Scientist: The target is the ATP-dependent Clp protease adaptor protein ClpS from Gloeobacterales: MERLHPASTAISAPTKLPTRTPVDPVKTPEKTPLRWRDWVVRIWNDPFNKFEHVVESLVRHVPGMSEDMAWSVAWQAHREGVAATYQGPREVAELVCEKLVREGLMSDCCES

The starting nanobody, numbered sequentially like the target, is: EVQLVESGGGLVQAGGSLRLSCVASGIIDRNGKRAWYRQPPGNERDWVATIKGDETKYADSVKGRFTVSRDNAKNTLYLQMNSLEPEDTATYYCWDNRNRIWGQGTLVTVSS

The predicted pose of the binder on its target:
């Protein structure tokens, strides 16, 4: 990290989570596809938490989260104010969000 | 069902002061993490200040000018904003970490 103040100097942008473009908010037709609707768990920038704690929390609680991706997510939240951590079924997203909040992270979830 | 209601925003001249209030209707952690964020027009929501227990932290841009505090008897989070600058113009939101909820925001406009 440059000079212990990463916010003022662009470090190479971390790799973002693979982007899944949410479908535009379409007025749901009467007949919804049988497939689920994804929910997204986000974390918000919060300098109260050390980067290492954010990374450990993501790896521990987000399904499929690698350490490399967790660092990328943490940096994105720091730089951009918010980052997606998980996208998937509602039940899993709500559980992930609850666990991240219990770790002290600023996290919410919503339908994509 | 917990709701957060911010109030105290308005139009103020540069150099002025405002005190924002965020009243919670329902159960919150009396020593829990609560925060203020702001969203300048056309921009993303940025972190302003956090209180956890008696510990407080501030964004560099507001340090020395803003003070976060709470009154647990009134279920209220405060943000005292002094020496306001036009760059402080934003909608200010409070956040409660236990309940994972945002308030609806209160607009602060600082004119030159």
């Amino acid at each position: 990290m440059e000079r212990l103040h990463p916010a003022s100097t662009a470090i190479s942008a971390p790799t973002k989570l693979p982007t899944r473009t949410p479908v535009d908010p379409v007025k749901t037709p009467e007949k919804t596809p049988l497939r689920w609707r994804d929910w997204v768990v986000r974390i918000w920038n919060d300098p109260f938490n050390k980067f290492e704690h954010v990374v450990e929390s993501l790896v521990r609680h987000v399904p499929g989260m690698s350490e490399d991706m967790a660092w990328s997510v943490a940096w994105q939240a720091h730089r951009e104010g918010v980052a997606a951590t998980y996208q998937g079924p509602r039940e899993v997203a709500e559980l992930v969000c609850e666990k991240l909040v219990r770790e002290g992270l600023m996290s919410d979830c919503c339908e994509s | 069902e917990v709701q957060l209601v911010e109030s105290g925003g308005g139009l103020v001249q540069a150099g002025g002061s405002l005190r924002l209030s965020c009243v919670a209707s329902g159960i919150i952690d009396r020593n829990g993490k609560r925060a203020w964020y702001r969203q300048p027009p056309g921009n993303e929501r940025d972190w302003v200040a956090t209180i956890k227990g008696d510990e407080t932290k501030y964004a560099d841009s507001v340090k020395g000018r803003f003070t976060v505090s709470r009154d647990n008897a009134k279920n209220t989070l405060y943000l005292q904003m002094n020496s306001l600058e036009p760059e402080d113009t934003a909608t200010y939101y409070c956040w409660d970490n236990r309940n994972r909820i945002w308030g609806q925001g209160t607009l602060v406009t600082v004119s030159s």

Colleague: All the structures and effects here are computational predictions of the binding interface, not measurements.

Scientist: How does lysine in place of the binder's Glu55, in CDR2, affect recognition of the target?

Colleague: Predicted recognition is essentially the same, so the starting design remains our baseline, the best so far. Both side chains rest against the target's Phe48, which suggests that the charge at the tip matters little here.

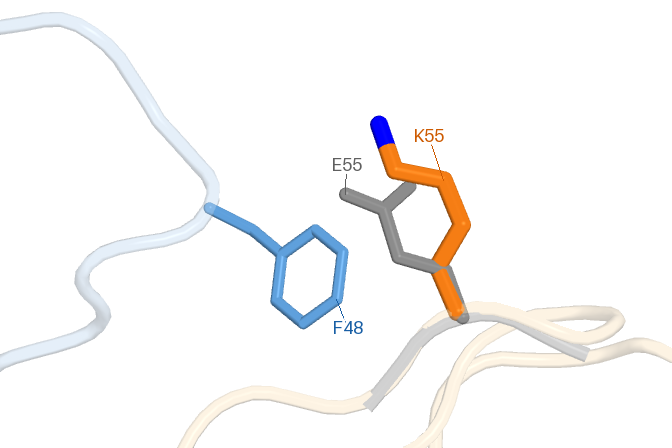
Lysine in place of Glu55 near Phe48, with the old side chain gray, the new one orange and the target's residues blue. In every panel, a dashed line is a polar contact in that particular model; the text goes by what most predictions agree on, which may be fewer bonds.

Scientist: What is the expected outcome of serine in place of Thr50, also in CDR2?

Colleague: Binding is likely impaired. Threonine lies against the target's Phe48, whereas the serine variant has no reliable pose. Serine lacks threonine's methyl group, so it may offer the ring too little nonpolar surface.

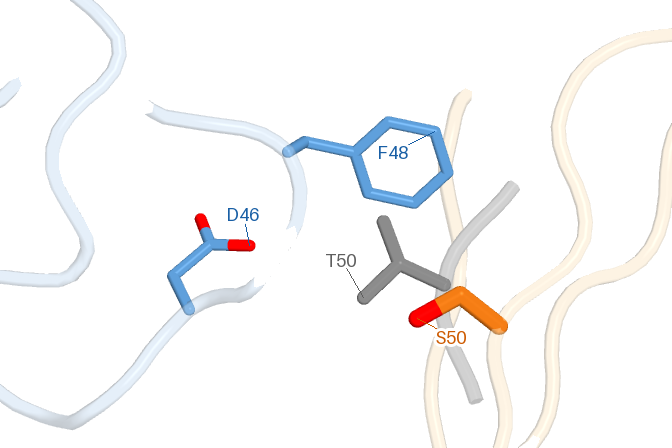
Serine in place of Thr50, with the target's Asp46 and Phe48.

Scientist: Does asparagine in place of Thr50 make a tighter or a looser binder?

Colleague: Looser, by prediction, and again the placement is uncertain. A polar amide is plausibly a poor partner for the target's Phe48.

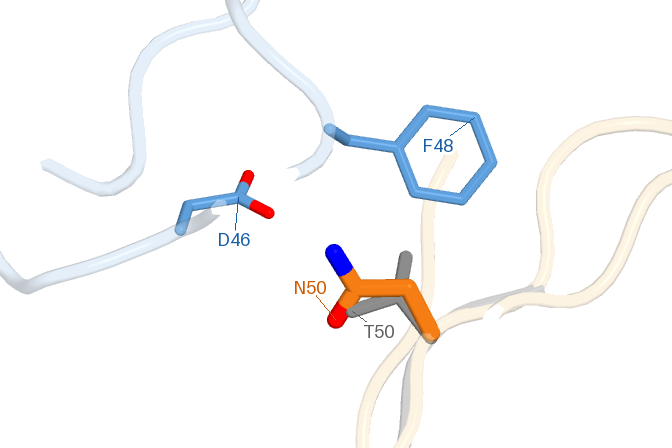
Asparagine in place of Thr50, with the target's Asp46 and Phe48.

Scientist: What's arginine in place of Lys33, in CDR1, likely to do to binding?

Colleague: Likely diminish it. The lysine forms a salt bridge with the target's Asp46, hydrogen-bonds to the backbone of its Gly104 and leans on its Met106. Arginine keeps the charge but yields no dependable pose, so perhaps its broader tip fits less well.

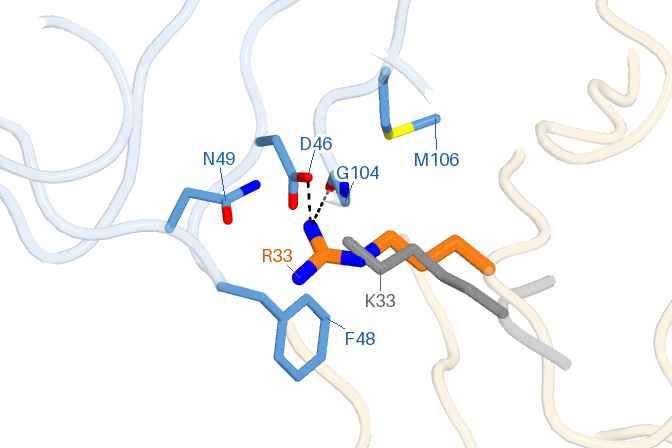
Arginine in place of Lys33, with the target's Asp46, Phe48, Gly104 and Met106.

Scientist: Tell me what three replacements do together: lysine in place of Ala35 in CDR1, alanine in place of Thr50, and methionine in place of Trp95 in CDR3.

Colleague: They are predicted to loosen the interaction. In the baseline, Ala35 touches the target's Met106, Thr50 its Phe48, and Trp95 its Met106, Ser107 and Asp108. The variant cannot be placed with confidence, and no single replacement can be blamed.

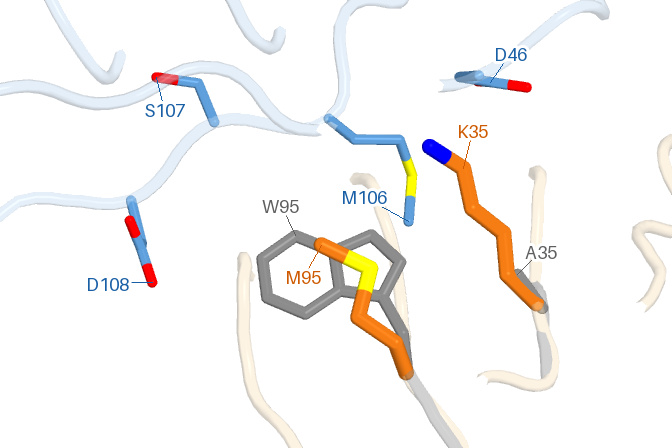
Methionine in place of Trp95 and lysine in place of Ala35, with the target's Asp46, Met106, Ser107 and Asp108.

Scientist: Could you help me understand how valine in place of Thr50 affects recognition?

Colleague: Predicted recognition improves greatly, and this becomes the baseline. Valine has threonine's shape with a methyl for the hydroxyl, and it reaches the target's Pro47 as well as Phe48. The binder's Lys57 also gains contact with Pro47. In the framework, the binder's Asp46 now hydrogen-bonds to the target's Asn45, and its Trp47 rests against that same residue. A fully nonpolar side chain seems to seat this target loop better.

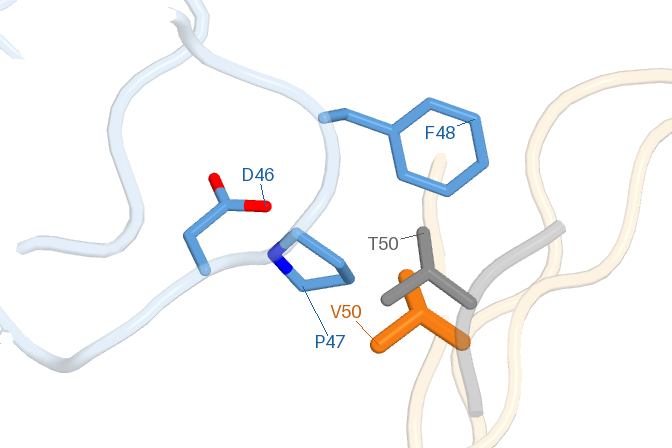
Valine in place of Thr50, with the target's Asp46, Pro47 and Phe48.

Scientist: What should we expect from tyrosine in place of Lys33?

Colleague: Binding is likely weaker than the baseline's. Tyrosine still touches the target's Asp46, Phe48 and Met106, but the salt bridge and the hydrogen bond to its Gly104 are gone. The binder's Tyr37 also leaves the target's Trp44. Packing apparently cannot substitute for lysine's polar bonds.

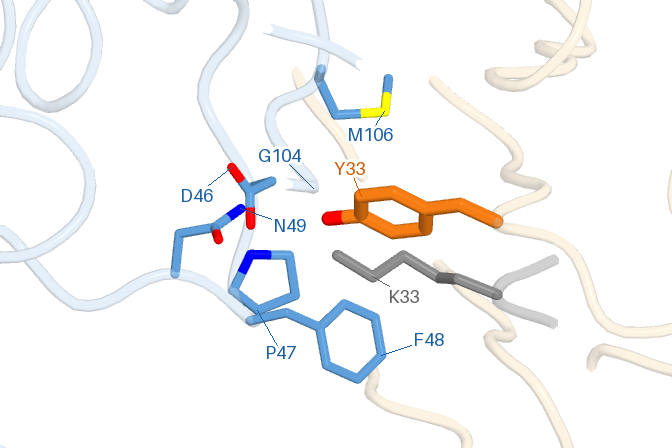
Tyrosine in place of Lys33, with the target's Asp46, Phe48, Gly104 and Met106.

Scientist: With tyrosine in place of Lys57, in CDR2, is the binder tighter or looser?

Colleague: Much looser, in the prediction. Both residues lie against the target's Pro47 and Phe48, but only lysine hydrogen-bonds to the Pro47 backbone. The binder's Lys33 also loses its salt bridge, and its Glu55 comes off Phe48, so the disturbance seems to spread.

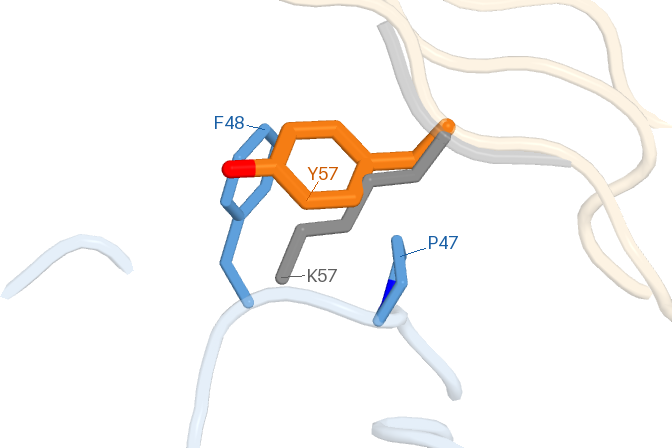
Tyrosine in place of Lys57, with the target's Pro47 and Phe48.

Scientist: What's tryptophan in place of Lys57 likely to do?

Colleague: Likely diminish binding. It keeps the packing but suffers the same three losses as tyrosine, although the binder's Trp47 gains contact with the target's Asp46. The drop is smaller despite the larger ring, so bulk alone doesn't explain these two steps.

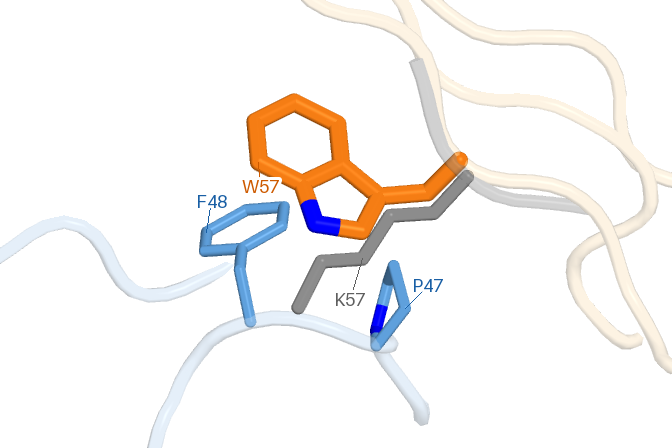
Tryptophan in place of Lys57, with the target's Pro47 and Phe48.

Scientist: Say what aspartate in place of Arg100, in CDR3, does to the interaction.

Colleague: It loosens the modelled interaction. Arginine lies along the target's Cys97 and Val101. Aspartate instead meets the target's Asp108, and the binder shifts position. Bringing two negative charges together may be part of the cost.

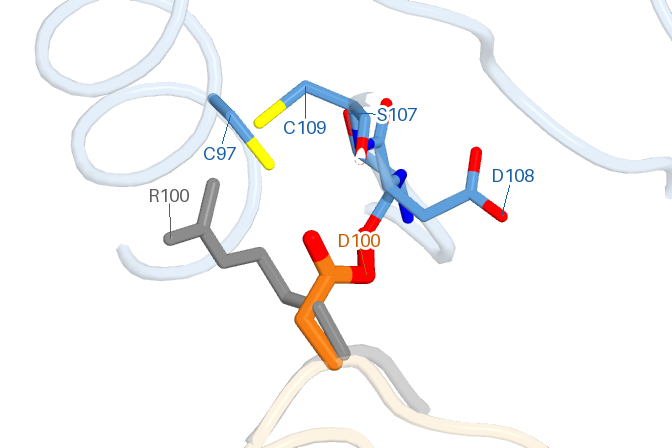
Aspartate in place of Arg100, with the target's Cys97, Ser107 and Asp108.

Scientist: How does recognition respond to methionine in place of Val50, lysine in place of Glu55 and valine in place of Trp95, all at once?

Colleague: It is predicted to improve, and all three carry into the new baseline. Met50 keeps the target's Pro47 and Phe48 and extends to its Asp46 and Met106. Lys55 stays on Phe48. The smaller Val95 holds Met106 but gives up Ser107 and Asp108. Meanwhile the binder's Asn97 gains contact with the target's Val101 and a hydrogen bond to its Ser107 backbone, perhaps using room that tryptophan vacates. Lys55 alone made little difference earlier, but this step cannot apportion the credit.

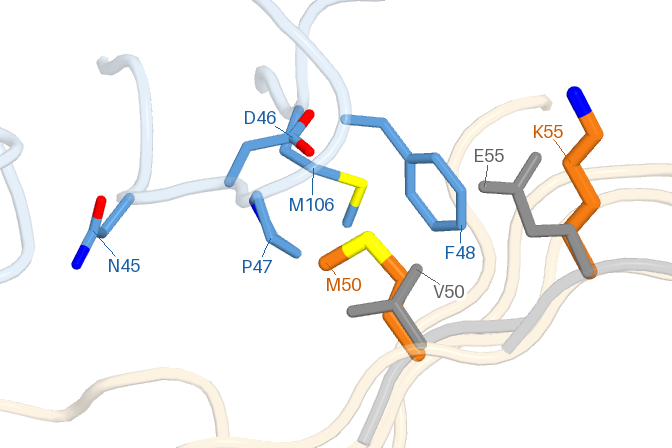
Methionine in place of Val50 and lysine in place of Glu55, with the target's Asp46, Pro47, Phe48 and Met106.

Scientist: What is the outlook for arginine in place of Lys33, serine in place of Lys52 in CDR2, and isoleucine in place of Val95?

Colleague: Binding is likely to be severely impaired. No trustworthy pose emerges to compare with the baseline, where Lys33 makes its polar bonds, Lys52 touches the target's Phe48 and Val95 its Met106. Arginine was unfavorable alone, but the other two may contribute.

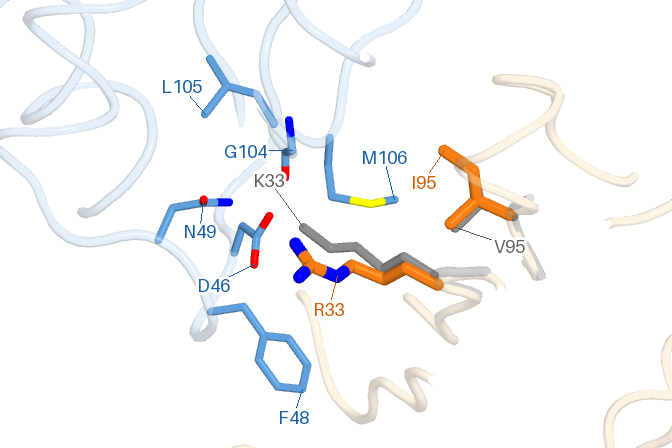
Arginine in place of Lys33 and isoleucine in place of Val95, with the target's Asp46, Phe48, Gly104 and Met106.

Scientist: Is the variant with leucine in place of Arg98, in CDR3, tighter or looser?

Colleague: Neither: predicted affinity about matches the baseline, which keeps its arginine. Both side chains only graze the target's Val101, so there is probably little to gain or lose.

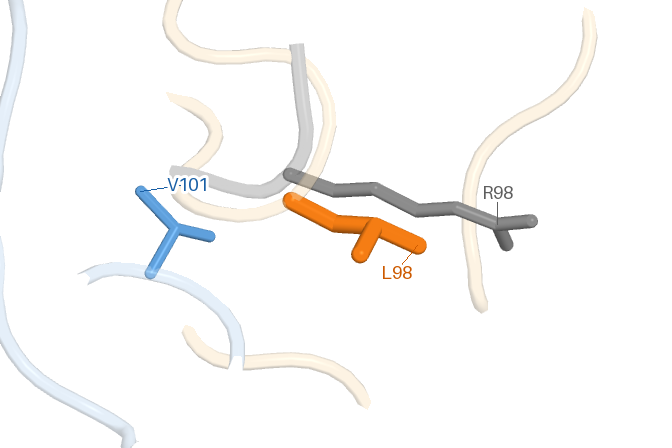
Leucine in place of Arg98, with the target's Val101.

Scientist: What are methionine in place of Lys33, proline in place of Lys57 and alanine in place of CDR3's Asn97 likely to do together?

Colleague: Likely diminish binding sharply, with no convincing pose. All three original residues hydrogen-bond to the target's backbone: Lys33 at Gly104, Lys57 at Pro47, and Asn97 at Leu105 and Ser107. None of the new side chains can make such bonds or restore the salt bridge, though their separate costs are unknown.

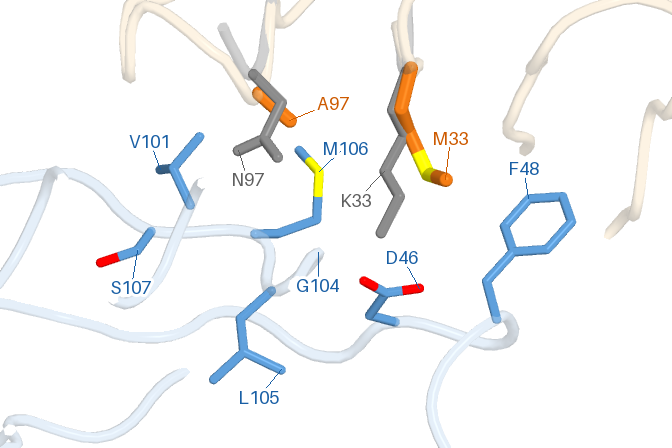
Methionine in place of Lys33 and alanine in place of Asn97, with the target's Asp46, Gly104, Leu105 and Ser107.

Scientist: Tell me the effect of glutamate in place of Lys55, leucine in place of Asn97 and valine in place of Arg98.

Colleague: Together they greatly loosen the predicted interaction. Glu55 still touches the target's Phe48, while Val98 makes no lasting contact. Leu97 sits against the target's Val101, Gly104 and Met106 but lacks asparagine's backbone bonds, and the binder's Arg100 leaves the target's Asp108. Positions 55 and 98 tolerated earlier changes, so I suspect Leu97, though it isn't isolated here.

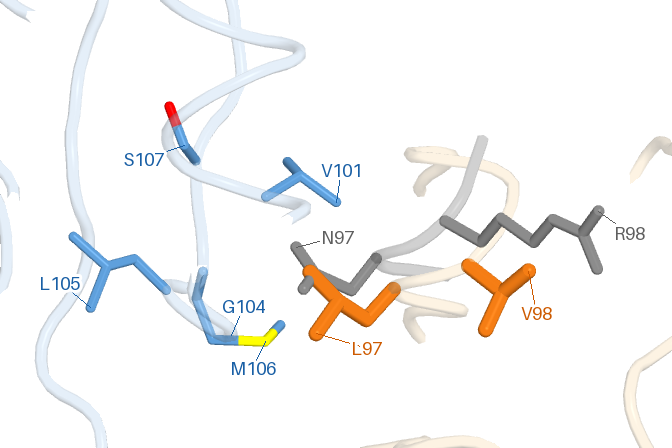
Leucine in place of Asn97 and valine in place of Arg98, with the target's Val101, Gly104, Leu105, Met106 and Ser107.

Scientist: How does leucine in place of Arg100 affect recognition?

Colleague: Predicted recognition improves, making this the baseline. Arginine touches the target's Cys97, Glu98, Val101 and Asp108. Leucine keeps Asp108 and otherwise settles against Trp44, Met106 and Ser107. The binder's Tyr37, Met50 and Val95 all lose contact with Met106, so a well-placed nonpolar side chain seems to outweigh those losses.

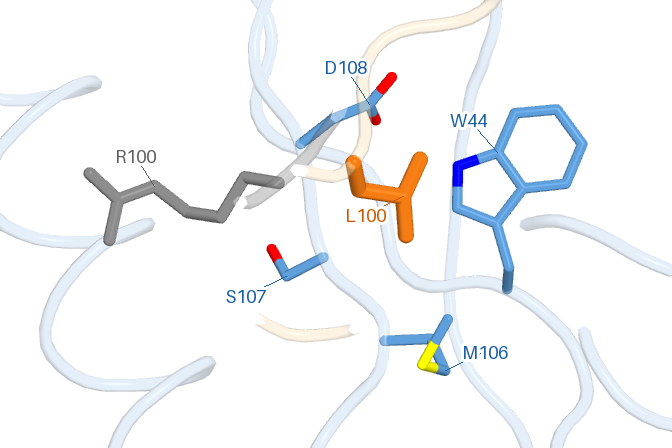
Leucine in place of Arg100, with the target's Trp44, Met106, Ser107 and Asp108.

Scientist: What outcome is expected for isoleucine in place of Asn97?

Colleague: Binding is likely far weaker, and the pose is unresolved. In this baseline, asparagine touches the target's Met106 and hydrogen-bonds to its Leu105 backbone. Isoleucine's side chain cannot make that bond. This lone replacement supports the suspicion raised by the alanine and leucine variants, that the amide matters.

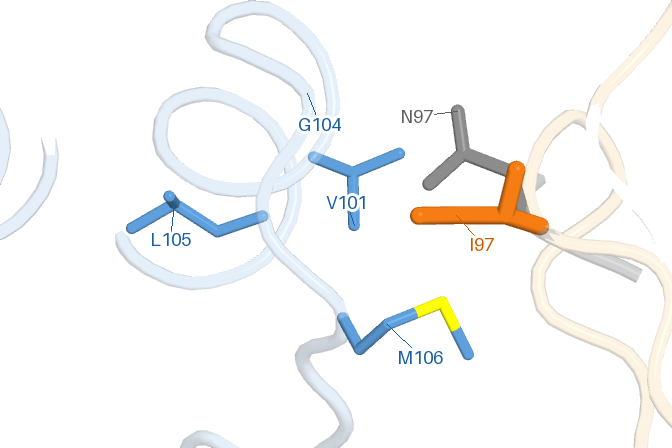
Isoleucine in place of Asn97, with the target's Val101, Gly104, Leu105 and Met106.

Scientist: Does proline in place of Lys57, on its own, make the binder tighter or looser?

Colleague: Looser, as modelled. Proline keeps contact with the target's Pro47 and Phe48 but loses the backbone hydrogen bond, as both aromatic replacements did. That shared loss is a plausible cause. The binder's Asn97 also loses its bond to the target's Leu105.

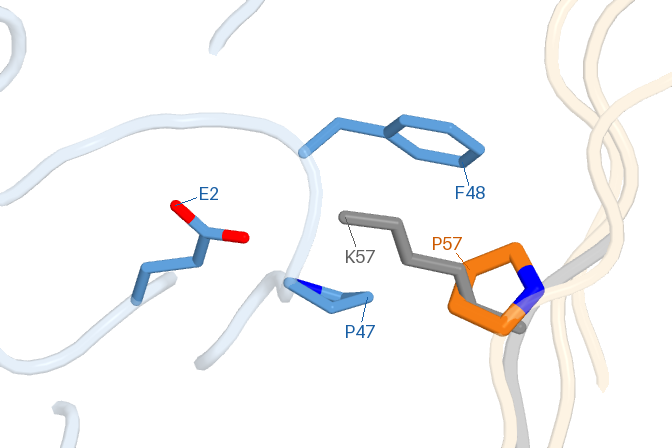
Proline in place of Lys57, with the target's Pro47 and Phe48.

Scientist: On this baseline, what's arginine in place of Lys33 likely to do?

Colleague: Likely diminish binding. Here arginine keeps both the salt bridge to the target's Asp46 and the hydrogen bond to its Gly104, so those bonds don't explain the drop. It also presses against Gly104, while the binder's Asn97 loses its bond to the neighboring Leu105. The larger tip may unsettle that stretch.

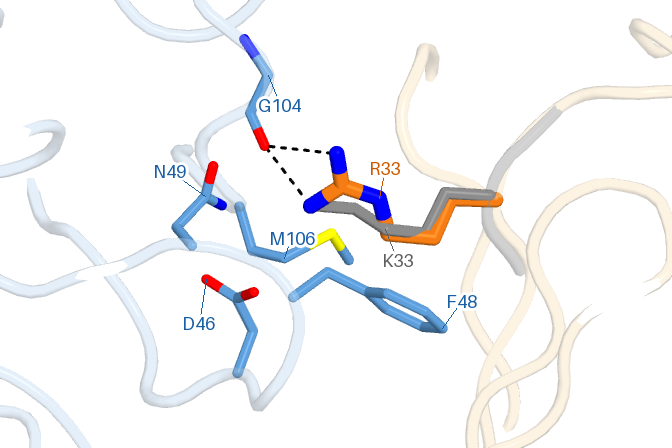
Arginine in place of Lys33, with the target's Asp46, Phe48, Gly104 and Met106.

Scientist: Which design comes out best overall?

Colleague: The one carrying Met50, Lys55, Val95 and Leu100. It has a confidently modelled interface and is predicted to bind far better than the start: EVQLVESGGGLVQAGGSLRLSCVASGIIDRNGKRAWYRQPPGNERDWVAMIKGDKTKYADSVKGRFTVSRDNAKNTLYLQMNSLEPEDTATYYCVDNRNLIWGQGTLVTVSS

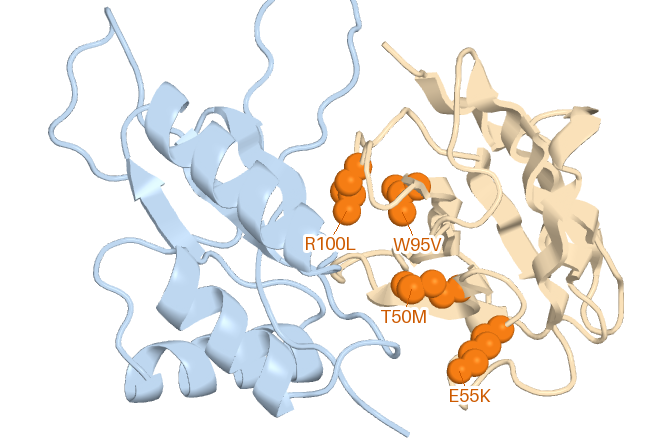
The final complex, with the target pale blue, the binder pale orange and side chains that differ from the start as orange spheres.

Scientist: So what does this target want from a binder?

Colleague: The predictions favor nonpolar packing at two sites. Binder position 50 suits valine or, with its accompanying replacements, methionine, against the target's Pro47 and Phe48. Position 100 suits leucine, against the target's Trp44 and its Met106 to Asp108 stretch. The binder's framework residues Tyr37, Arg45 and Trp102 also surround Trp44, though no step varies them.

They also favor keeping three polar anchors on the binder: Lys33 for the target's Asp46 and Gly104 backbone, Lys57 for its Pro47 backbone, and Asn97 for its Leu105 backbone. Binder positions 55 and 98 look more forgiving.

They disfavor serine or asparagine at 50, aspartate at 100, and trading an anchor's hydrogen bond for packing alone. At 33, even arginine, with the same charge, is predicted to bind less well than lysine.